The target is a tectonin domain-containing protein from Burkholderia ubonensis, possibly a single domain of it.

Target sequence, whose residues carry no prefix below: MSTGTSWVELPGAANDIGVGSDGSVWVTDTNKVGGGFGIYRWNGTGWDNVSGGAVNISVSPNGLPWVVNSEGAIYRRA

Starting antibody Fv, with heavy (H:) and light (L:) chains each numbered sequentially: VH: QVQLVQSGAEVKKPGSSVKVSCKASGYTLKFDPIHWVRQAPGQGLEWIGWIDPVDGDTEYNEKFKGKATITADESTNTAYMELSSLRSEDTAVYYCARQGFGRELGYWGQGTLVTVSS VL: DIQMTQSPSTLSASVGDRVTITCRSSQSVKSPLGHNLLEWYQQKPGKAPKLLIYKATKLQSGVPARFSGSGSGTEFTLTISSLQPDDFATYYCFQSRSTPYTFGQGTKVEVK

Computed backbone of the complex, before any changes:
Amino acid sequence: MSTGTSWVELPGAANDIGVGSDGSVWVTDTNKVGGGFGIYRWNGTGWDNVSGGAVNISVSPNGLPWVVNSEGAIYRRA
Amino acid sequence: QVQLVQSGAEVKKPGSSVKVSCKASGYTLKFDPIHWVRQAPGQGLEWIGWIDPVDGDTEYNEKFKGKATITADESTNTAYMELSSLRSEDTAVYYCARQGFGRELGYWGQGTLVTVSS
Amino acid sequence: DIQMTQSPSTLSASVGDRVTITCRSSQSVKSPLGHNLLEWYQQKPGKAPKLLIYKATKLQSGVPARFSGSGSGTEFTLTISSLQPDDFATYYCFQSRSTPYTFGQGTKVEVK
Repeated sequence: MSTGTSWVELPGAANDIGVGSDGSVWVTDTNKVGGGFGIYRWNGTGWDNVSGGAVNISVSPNGLPWVVNSEGAIYRRA
Repeated sequence: QVQLVQSGAEVKKPGSSVKVSCKASGYTLKFDPIHWVRQAPGQGLEWIGWIDPVDGDTEYNEKFKGKATITADESTNTAYMELSSLRSEDTAVYYCARQGFGRELGYWGQGTLVTVSS
Repeated sequence: DIQMTQSPSTLSASVGDRVTITCRSSQSVKSPLGHNLLEWYQQKPGKAPKLLIYKATKLQSGVPARFSGSGSGTEFTLTISSLQPDDFATYYCFQSRSTPYTFGQGTKVEVK
């Protein structure tokens, strides 16, 4: 099992991150929206905003995220 | 269809208070913050503050702290702004606006004229 | 606080003209994830503001394609490629990068 050899910095800053088994990368940003922070997906060169707000994010093997919002509600992206 | 409908115009005496309502109807998402913006006669737009109806979190322009109090009732999809200790310079049109997930204010109420005169 | 300064304050134009309004912020409005948190609003007398452009360049649904936004960081431009009678109004830029959120002072586009 490889642990890699170096770090590559991506642009931006985020409060939380999740990675799917397909290599999908999702983050919550630092700017507030309803129910938490904005949700973004890495598109290869930048970050695409999607609807919703969250304080924590995790990504399932299918590449789509599950989130917890600021009141503790649980959502999955479908 | 998303709409924000505000309460009607008010004429108030100095020293009194007023509570303006902003009712969301249609497809208003329960998670969208509501902003309040004022426009004094003949003047530009000025941001007052906002509330997240999900958790009640608020932020205010320092200029309006102690003057404005923003609240929300999630069960009725209604936001409120109360202005206290009214003075003549509080005469303005007050708008509510809904923040989308991209932080844009895409839906605005029709405005509520508050006139403070003796 | 981020101050937003628009130029010009008033602009006289004719139907068919290309109109350009600029907005300058005292600090960058670019979020850490690379989005410019800058919007353009149109307001007609007695009416609520109407969103035209968000994230500096994105056209709001239902807004005519003659409207466009450009710029990044601290300098932004709203362009109307061919002014129509419906476009005589006051235009405001707005930043939501950091509180207090702030509008520009407005640009009135009026009949020449």

Every structure and binding effect described here is a computational prediction, not a measurement.

Q: In the starting design, our first template, H:F101 in CDR-H3 lies against N49, V50 and S51. What does H:F101W do?

A: The rank stays about the same. Tryptophan keeps S51 but trades N49 and V50 for V33, G34 and G52, while L:K55 loses its hydrogen bond to N49. Gains and losses probably cancel, and the edit is not kept.

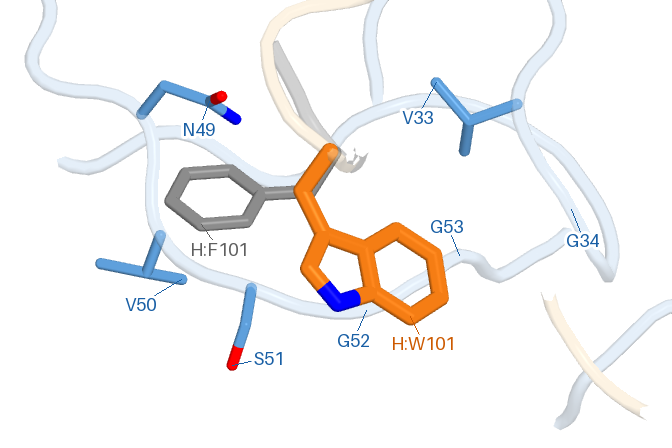
H:F101W near V33, G34 and N49 to G53, with the old side chain gray, the new one orange and the target blue. Dashes in these pictures mark polar contacts in a single prediction; the discussion ignores those that don't recur across predictions.

Q: L:H35 in CDR-L1 touches Y40 and hydrogen bonds to the backbone of W47. How does L:H35Q compare?

A: It ranks about level, so histidine stays. Glutamine makes the same contacts, suggesting that a polar group with the right reach matters more here than a ring.

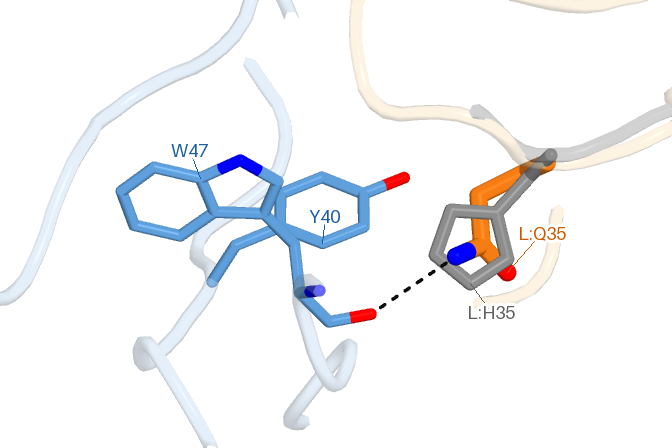
L:H35Q beside Y40 and W47.

Q: H:P33 in CDR-H1 rests against V33 and G34. What follows from H:P33F?

A: The variant ranks lower and is dropped. Its placement on the target is uncertain, so no new contacts can be read. A compact proline can sit close to a glycine-rich loop, where phenylalanine may lack room.

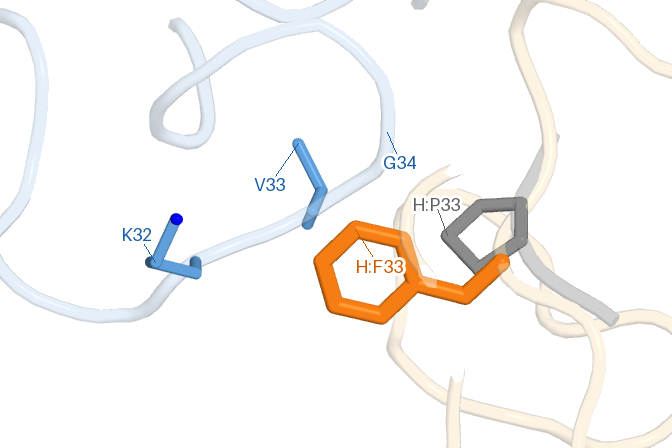
H:P33F with K32, V33 and G34.

Q: L:L33 in CDR-L1 nestles among G12, V27, D29, Y40 and W47. How does the next step, L:L33V, fare?

A: Lower than the template, which keeps its leucine. No reliable binding arrangement emerges. Valine is also hydrophobic, but may be too short to reach into this largely nonpolar patch.

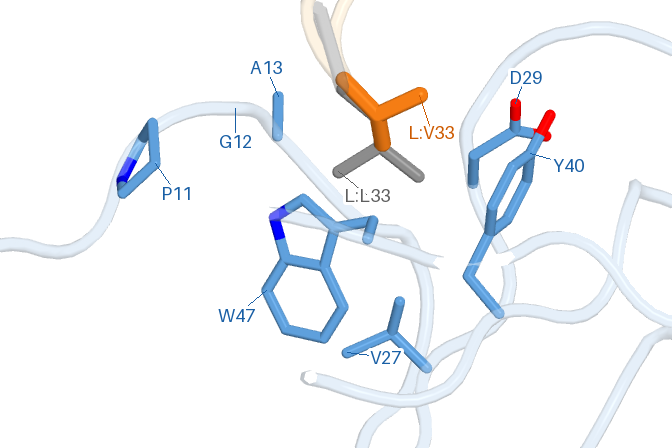
L:L33V among G12, V27, D29, Y40 and W47.

Q: H:D32 in CDR-H1 makes no lasting contact with the target. What happens with H:D32H?

A: The rank hardly moves, and the template stands. Histidine does not engage the target either. H:F101 slips off N49 and V50, and L:K55 loses its bond to N49, without evident cost.

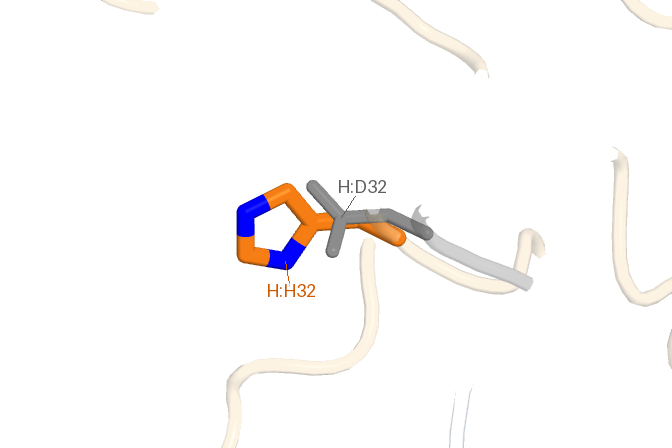
H:D32H, with no target residue near enough to draw.

Q: H:P33 touches V33 and G34, and L:L37 in CDR-L1 only grazes N31. What comes of combining H:P33N and L:L37V?

A: The pair ranks far lower and is discarded. The complex cannot be modelled with confidence. Losing proline's rigid shape may contribute, as it may have with phenylalanine, but this step cannot separate the two edits.

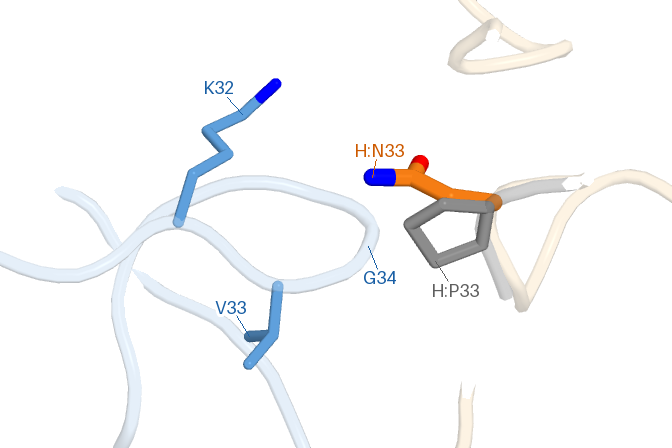
H:P33N near K32, V33 and G34, overlaid on the template's pose.

Q: L:P32 in CDR-L1 touches A13, and its backbone hydrogen bonds to that of G12. Where does L:P32N land?

A: It ranks higher and becomes the template. Asparagine still touches A13, the backbone bond moves from G12 to A13, and a hydrogen bond to T30 appears, although L:L33 loses touch with G12. Unlike proline, asparagine offers a backbone NH and a polar side chain, which probably suit these exposed loops.

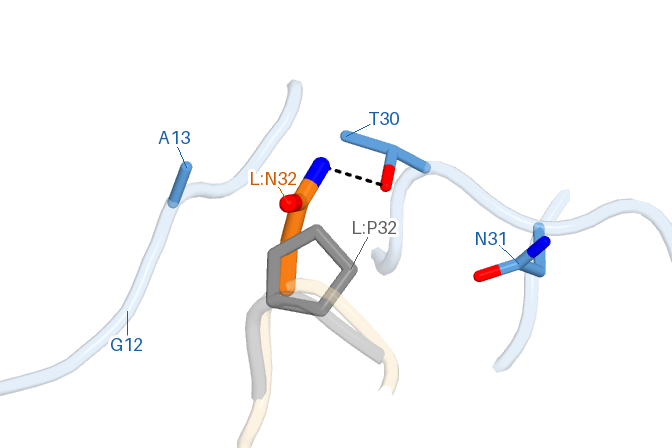
L:P32N alongside G12, A13, T30 and N31.

Q: H:D55 in CDR-H2 forms a salt bridge with K32 and sits against S70, hydrogen bonding to it. What is the effect of H:D55H?

A: The design falls far lower in rank, so aspartate remains. There is no trustworthy pose to inspect. Histidine removes a negative charge near K32 and adds bulk beside S70, and either could be costly.

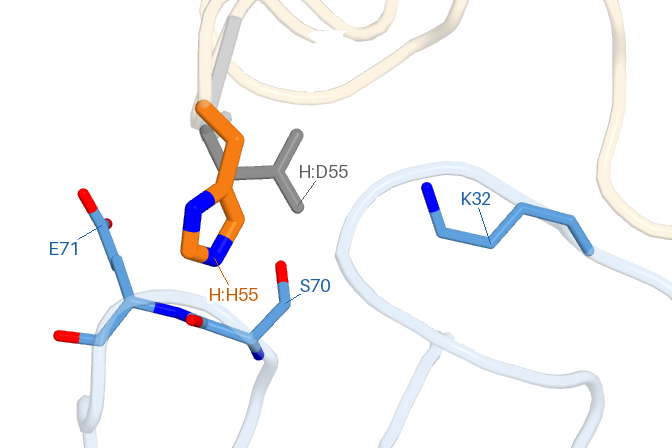
H:D55H near K32, S70 and E71, overlaid on the template's pose.

Q: H:V54 in CDR-H2 contacts G35 and E71, while L:K55 in CDR-L2 hydrogen bonds to N49. How do H:V54Q and L:K55I do together?

A: They rank far lower, and neither is kept. The docking becomes uncertain. Glutamine may be too long for its spot, and isoleucine's side chain cannot hydrogen bond. Earlier steps lost the L:K55 bond with little effect, however, so that loss alone seems an incomplete explanation.

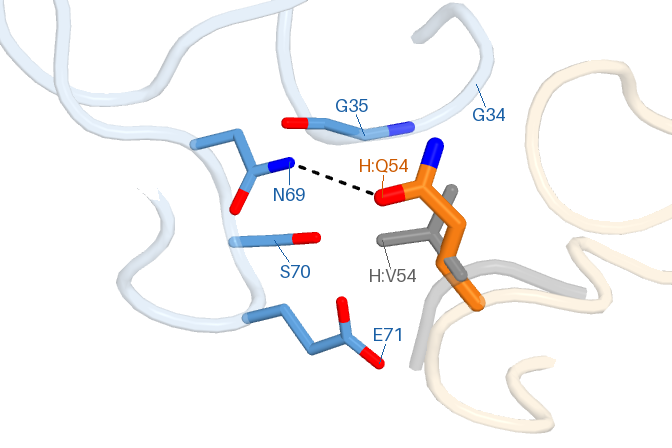
H:V54Q with G34, G35, N69, S70 and E71.

Q: In the current template, L:L33 contacts V27, D29, Y40 and W47. What about L:L33H?

A: This ranks far lower and is set aside, with no dependable model of the complex. Burying a polar ring against nonpolar groups is probably unfavorable. Together with valine, it suggests that the patch selects for both reach and hydrophobicity.

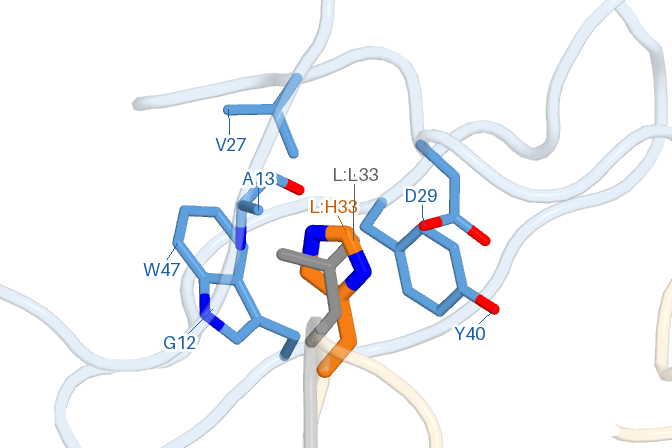
L:L33H among V27, D29, Y40 and W47.

Q: H:V54 lies against G35 and E71. What does H:V54T change?

A: The rank is essentially unchanged, and valine stays. Threonine has a similar branched shape, keeps both contacts and adds a hydrogen bond to the backbone of G35. That bond may only repay the cost of taking a hydroxyl out of water.

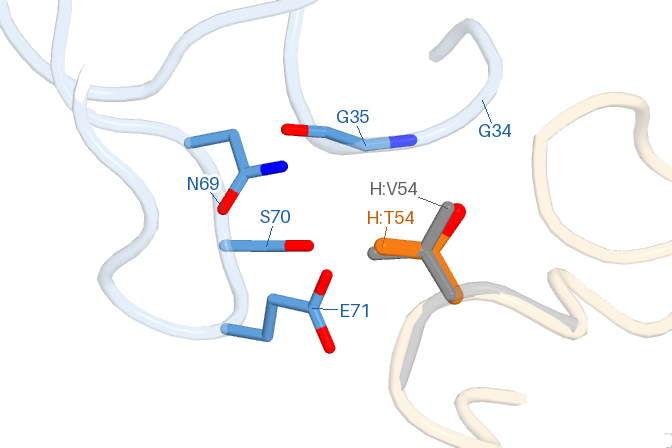
H:V54T beside G34, G35 and E71.

Q: H:F101 still covers N49, V50 and S51. How does H:F101Y compare?

A: Tyrosine ranks higher and is carried forward. It touches the same residues, so the contacts do not explain the gain. Its hydroxyl may suit these partly polar surroundings while the ring preserves the fit.

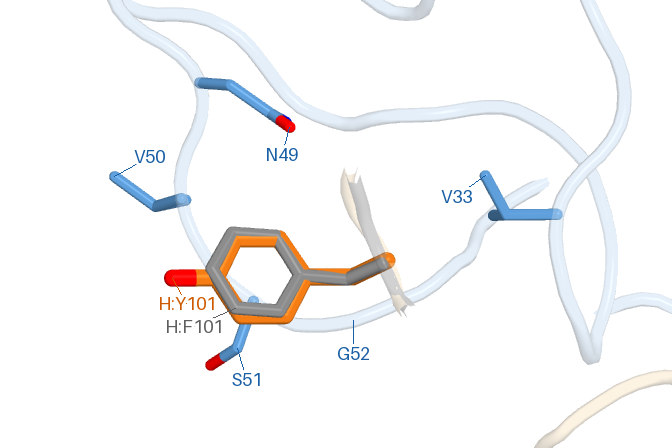
H:F101Y near N49, V50 and S51.

Q: L:N32 touches A13, shares a backbone hydrogen bond with it and also bonds to T30. What results from L:N32W?

A: A lower rank, so the template keeps asparagine. Tryptophan leans on A13 and T30, but both hydrogen bonds disappear. Added bulk appears to be a poor substitute for polar pairing here.

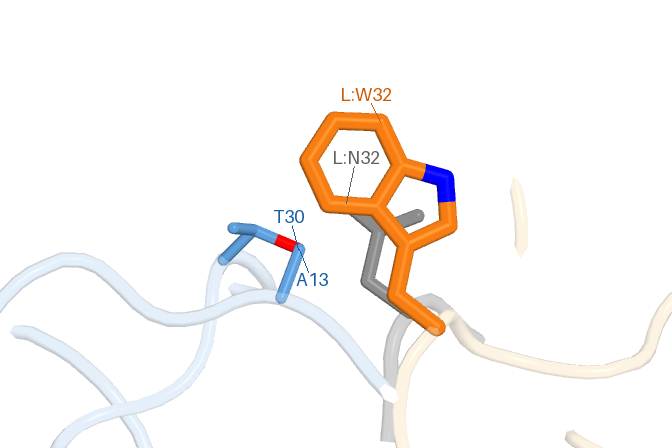
L:N32W with A13 and T30.

Q: H:V54 touches both G35 and E71. Where does H:V54P leave the design?

A: It ranks lower and is not adopted. Proline keeps only E71, and the H:D52 contact with G34, the H:D55 packing against S70 and the L:L37 contact with N31 are lost. H:D52 and H:D55 regain salt bridges to K32 that the template's model by now lacks, but framework residue H:E74 approaches the like-charged E71. Proline probably shifts CDR-H2 out of its close fit.

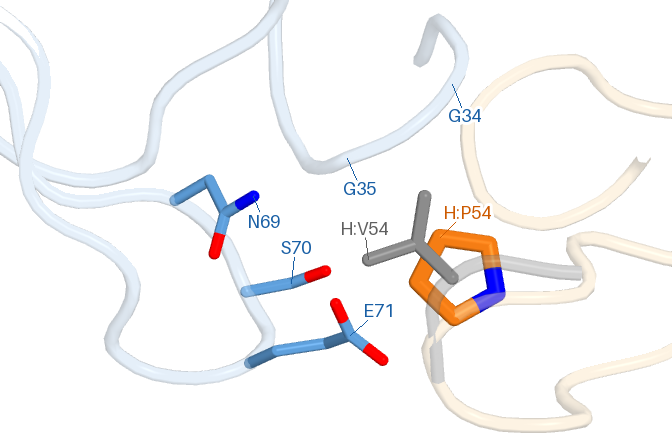
H:V54P near G34, G35, S70 and E71.

Q: H:Y101 spans N49, V50 and S51. What does H:Y101V bring?

A: Valine ranks lower, leaving tyrosine in place. It reaches only S51. H:D55 no longer nestles against S70, and L:K55 loses its bond to N49, though H:D52 gains a salt bridge to K32. A small side chain likely covers too little of this surface, where each aromatic residue tried does better.

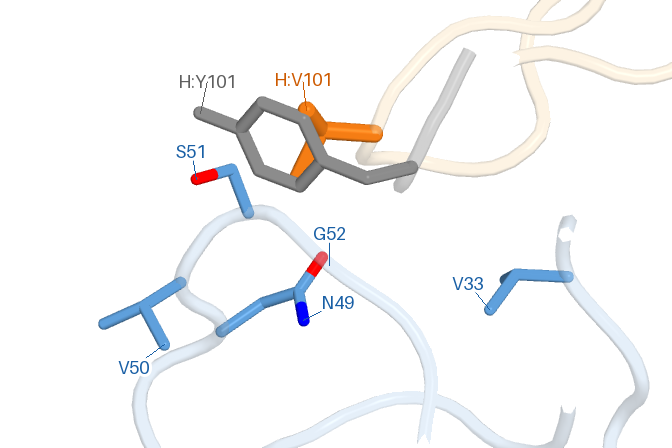
H:Y101V with N49, V50 and S51.

Q: H:Y101 lies along N49 to S51, and L:L33 meets V27, D29, Y40 and W47. How does the step with H:Y101G and L:L33F turn out?

A: It ranks far lower, and both edits are dropped. The prediction settles on no convincing arrangement. Glycine removes the aromatic surface and phenylalanine may crowd the leucine site, but their separate effects are unknown.

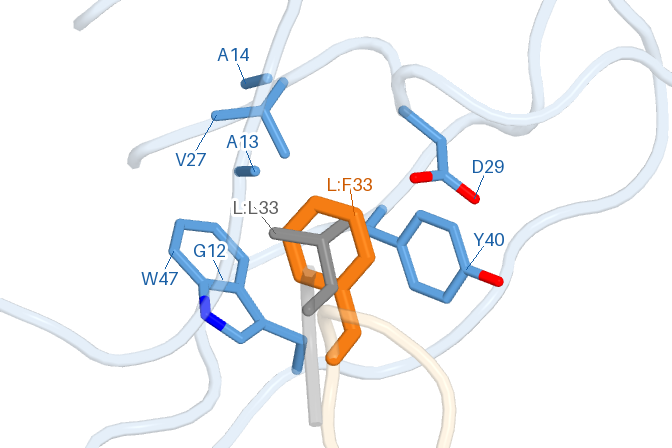
L:L33F among V27, D29, Y40 and W47.

Q: H:G102 in CDR-H3 just brushes N49, and L:K30 in CDR-L1 has no consistent target contact. What do H:G102H and L:K30L do?

A: Together they rank higher, and both enter the template. H:H102 lies against N49 and hydrogen bonds to it, while L:L30 stays clear of the target. The new contact is a plausible cause, but neither edit is tested alone.

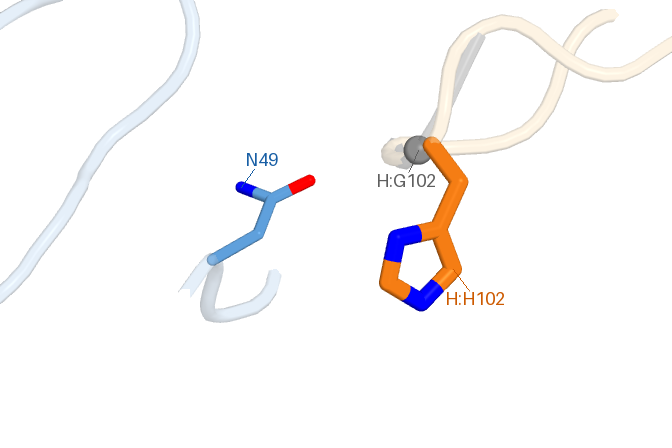
H:G102H beside N49.

Q: H:D52 in CDR-H2 touches G34 and hydrogen bonds to the backbone of G35. What is the result of H:D52L?

A: The variant ranks far lower, so aspartate is retained. Its position on the target is unresolved. Leucine's side chain cannot accept a hydrogen bond, and it probably leaves the glycine loop's backbone without a partner.

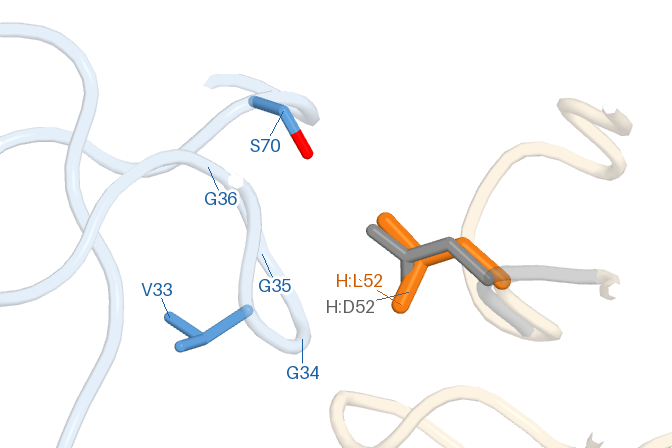
H:D52L near V33, G34, G35, G36 and S70, overlaid on the template's pose.

The best design overall carries L:P32N, H:F101Y, H:G102H and L:K30L. It ranks far higher than the start, and its predicted interface is moderately confident.

Final sequence: VH: QVQLVQSGAEVKKPGSSVKVSCKASGYTLKFDPIHWVRQAPGQGLEWIGWIDPVDGDTEYNEKFKGKATITADESTNTAYMELSSLRSEDTAVYYCARQGYHRELGYWGQGTLVTVSS VL: DIQMTQSPSTLSASVGDRVTITCRSSQSVLSNLGHNLLEWYQQKPGKAPKLLIYKATKLQSGVPARFSGSGSGTEFTLTISSLQPDDFATYYCFQSRSTPYTFGQGTKVEVK

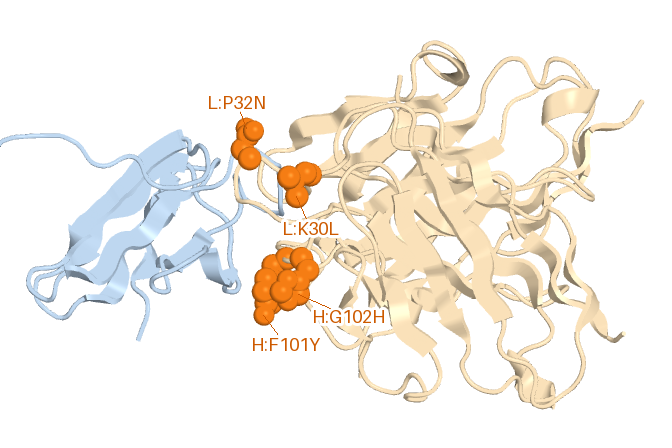
The final complex, with the target pale blue, the binder pale orange and side chains that differ from the start as orange spheres.

The predictions favor leucine at L:33 for the patch formed by V27, D29, Y40 and W47, flanked by asparagine at L:32 for A13 and T30 and by histidine or glutamine at L:35. Along N49 to S51 they favor an aromatic residue at H:101, with tyrosine best among those tried. Histidine at H:102 may add to that hold.

Around the loop from K32 to G35, and nearby S70 and E71, they favor compact side chains: proline at H:33, valine or threonine at H:54, and aspartate at H:52 and H:55. The final model also has H:W50, H:D57, H:Q99 and H:R103 engaging K32, and H:K30 pairing with E71, though no step tests these positions.

The predictions weigh against a shorter or polar residue at L:33, bulky rings at L:32 and H:33, a small residue at H:101, proline at H:54, leucine at H:52 and histidine at H:55. An extra hydrogen bond or salt bridge does not by itself assure a higher rank, and close fit appears to matter at least as much.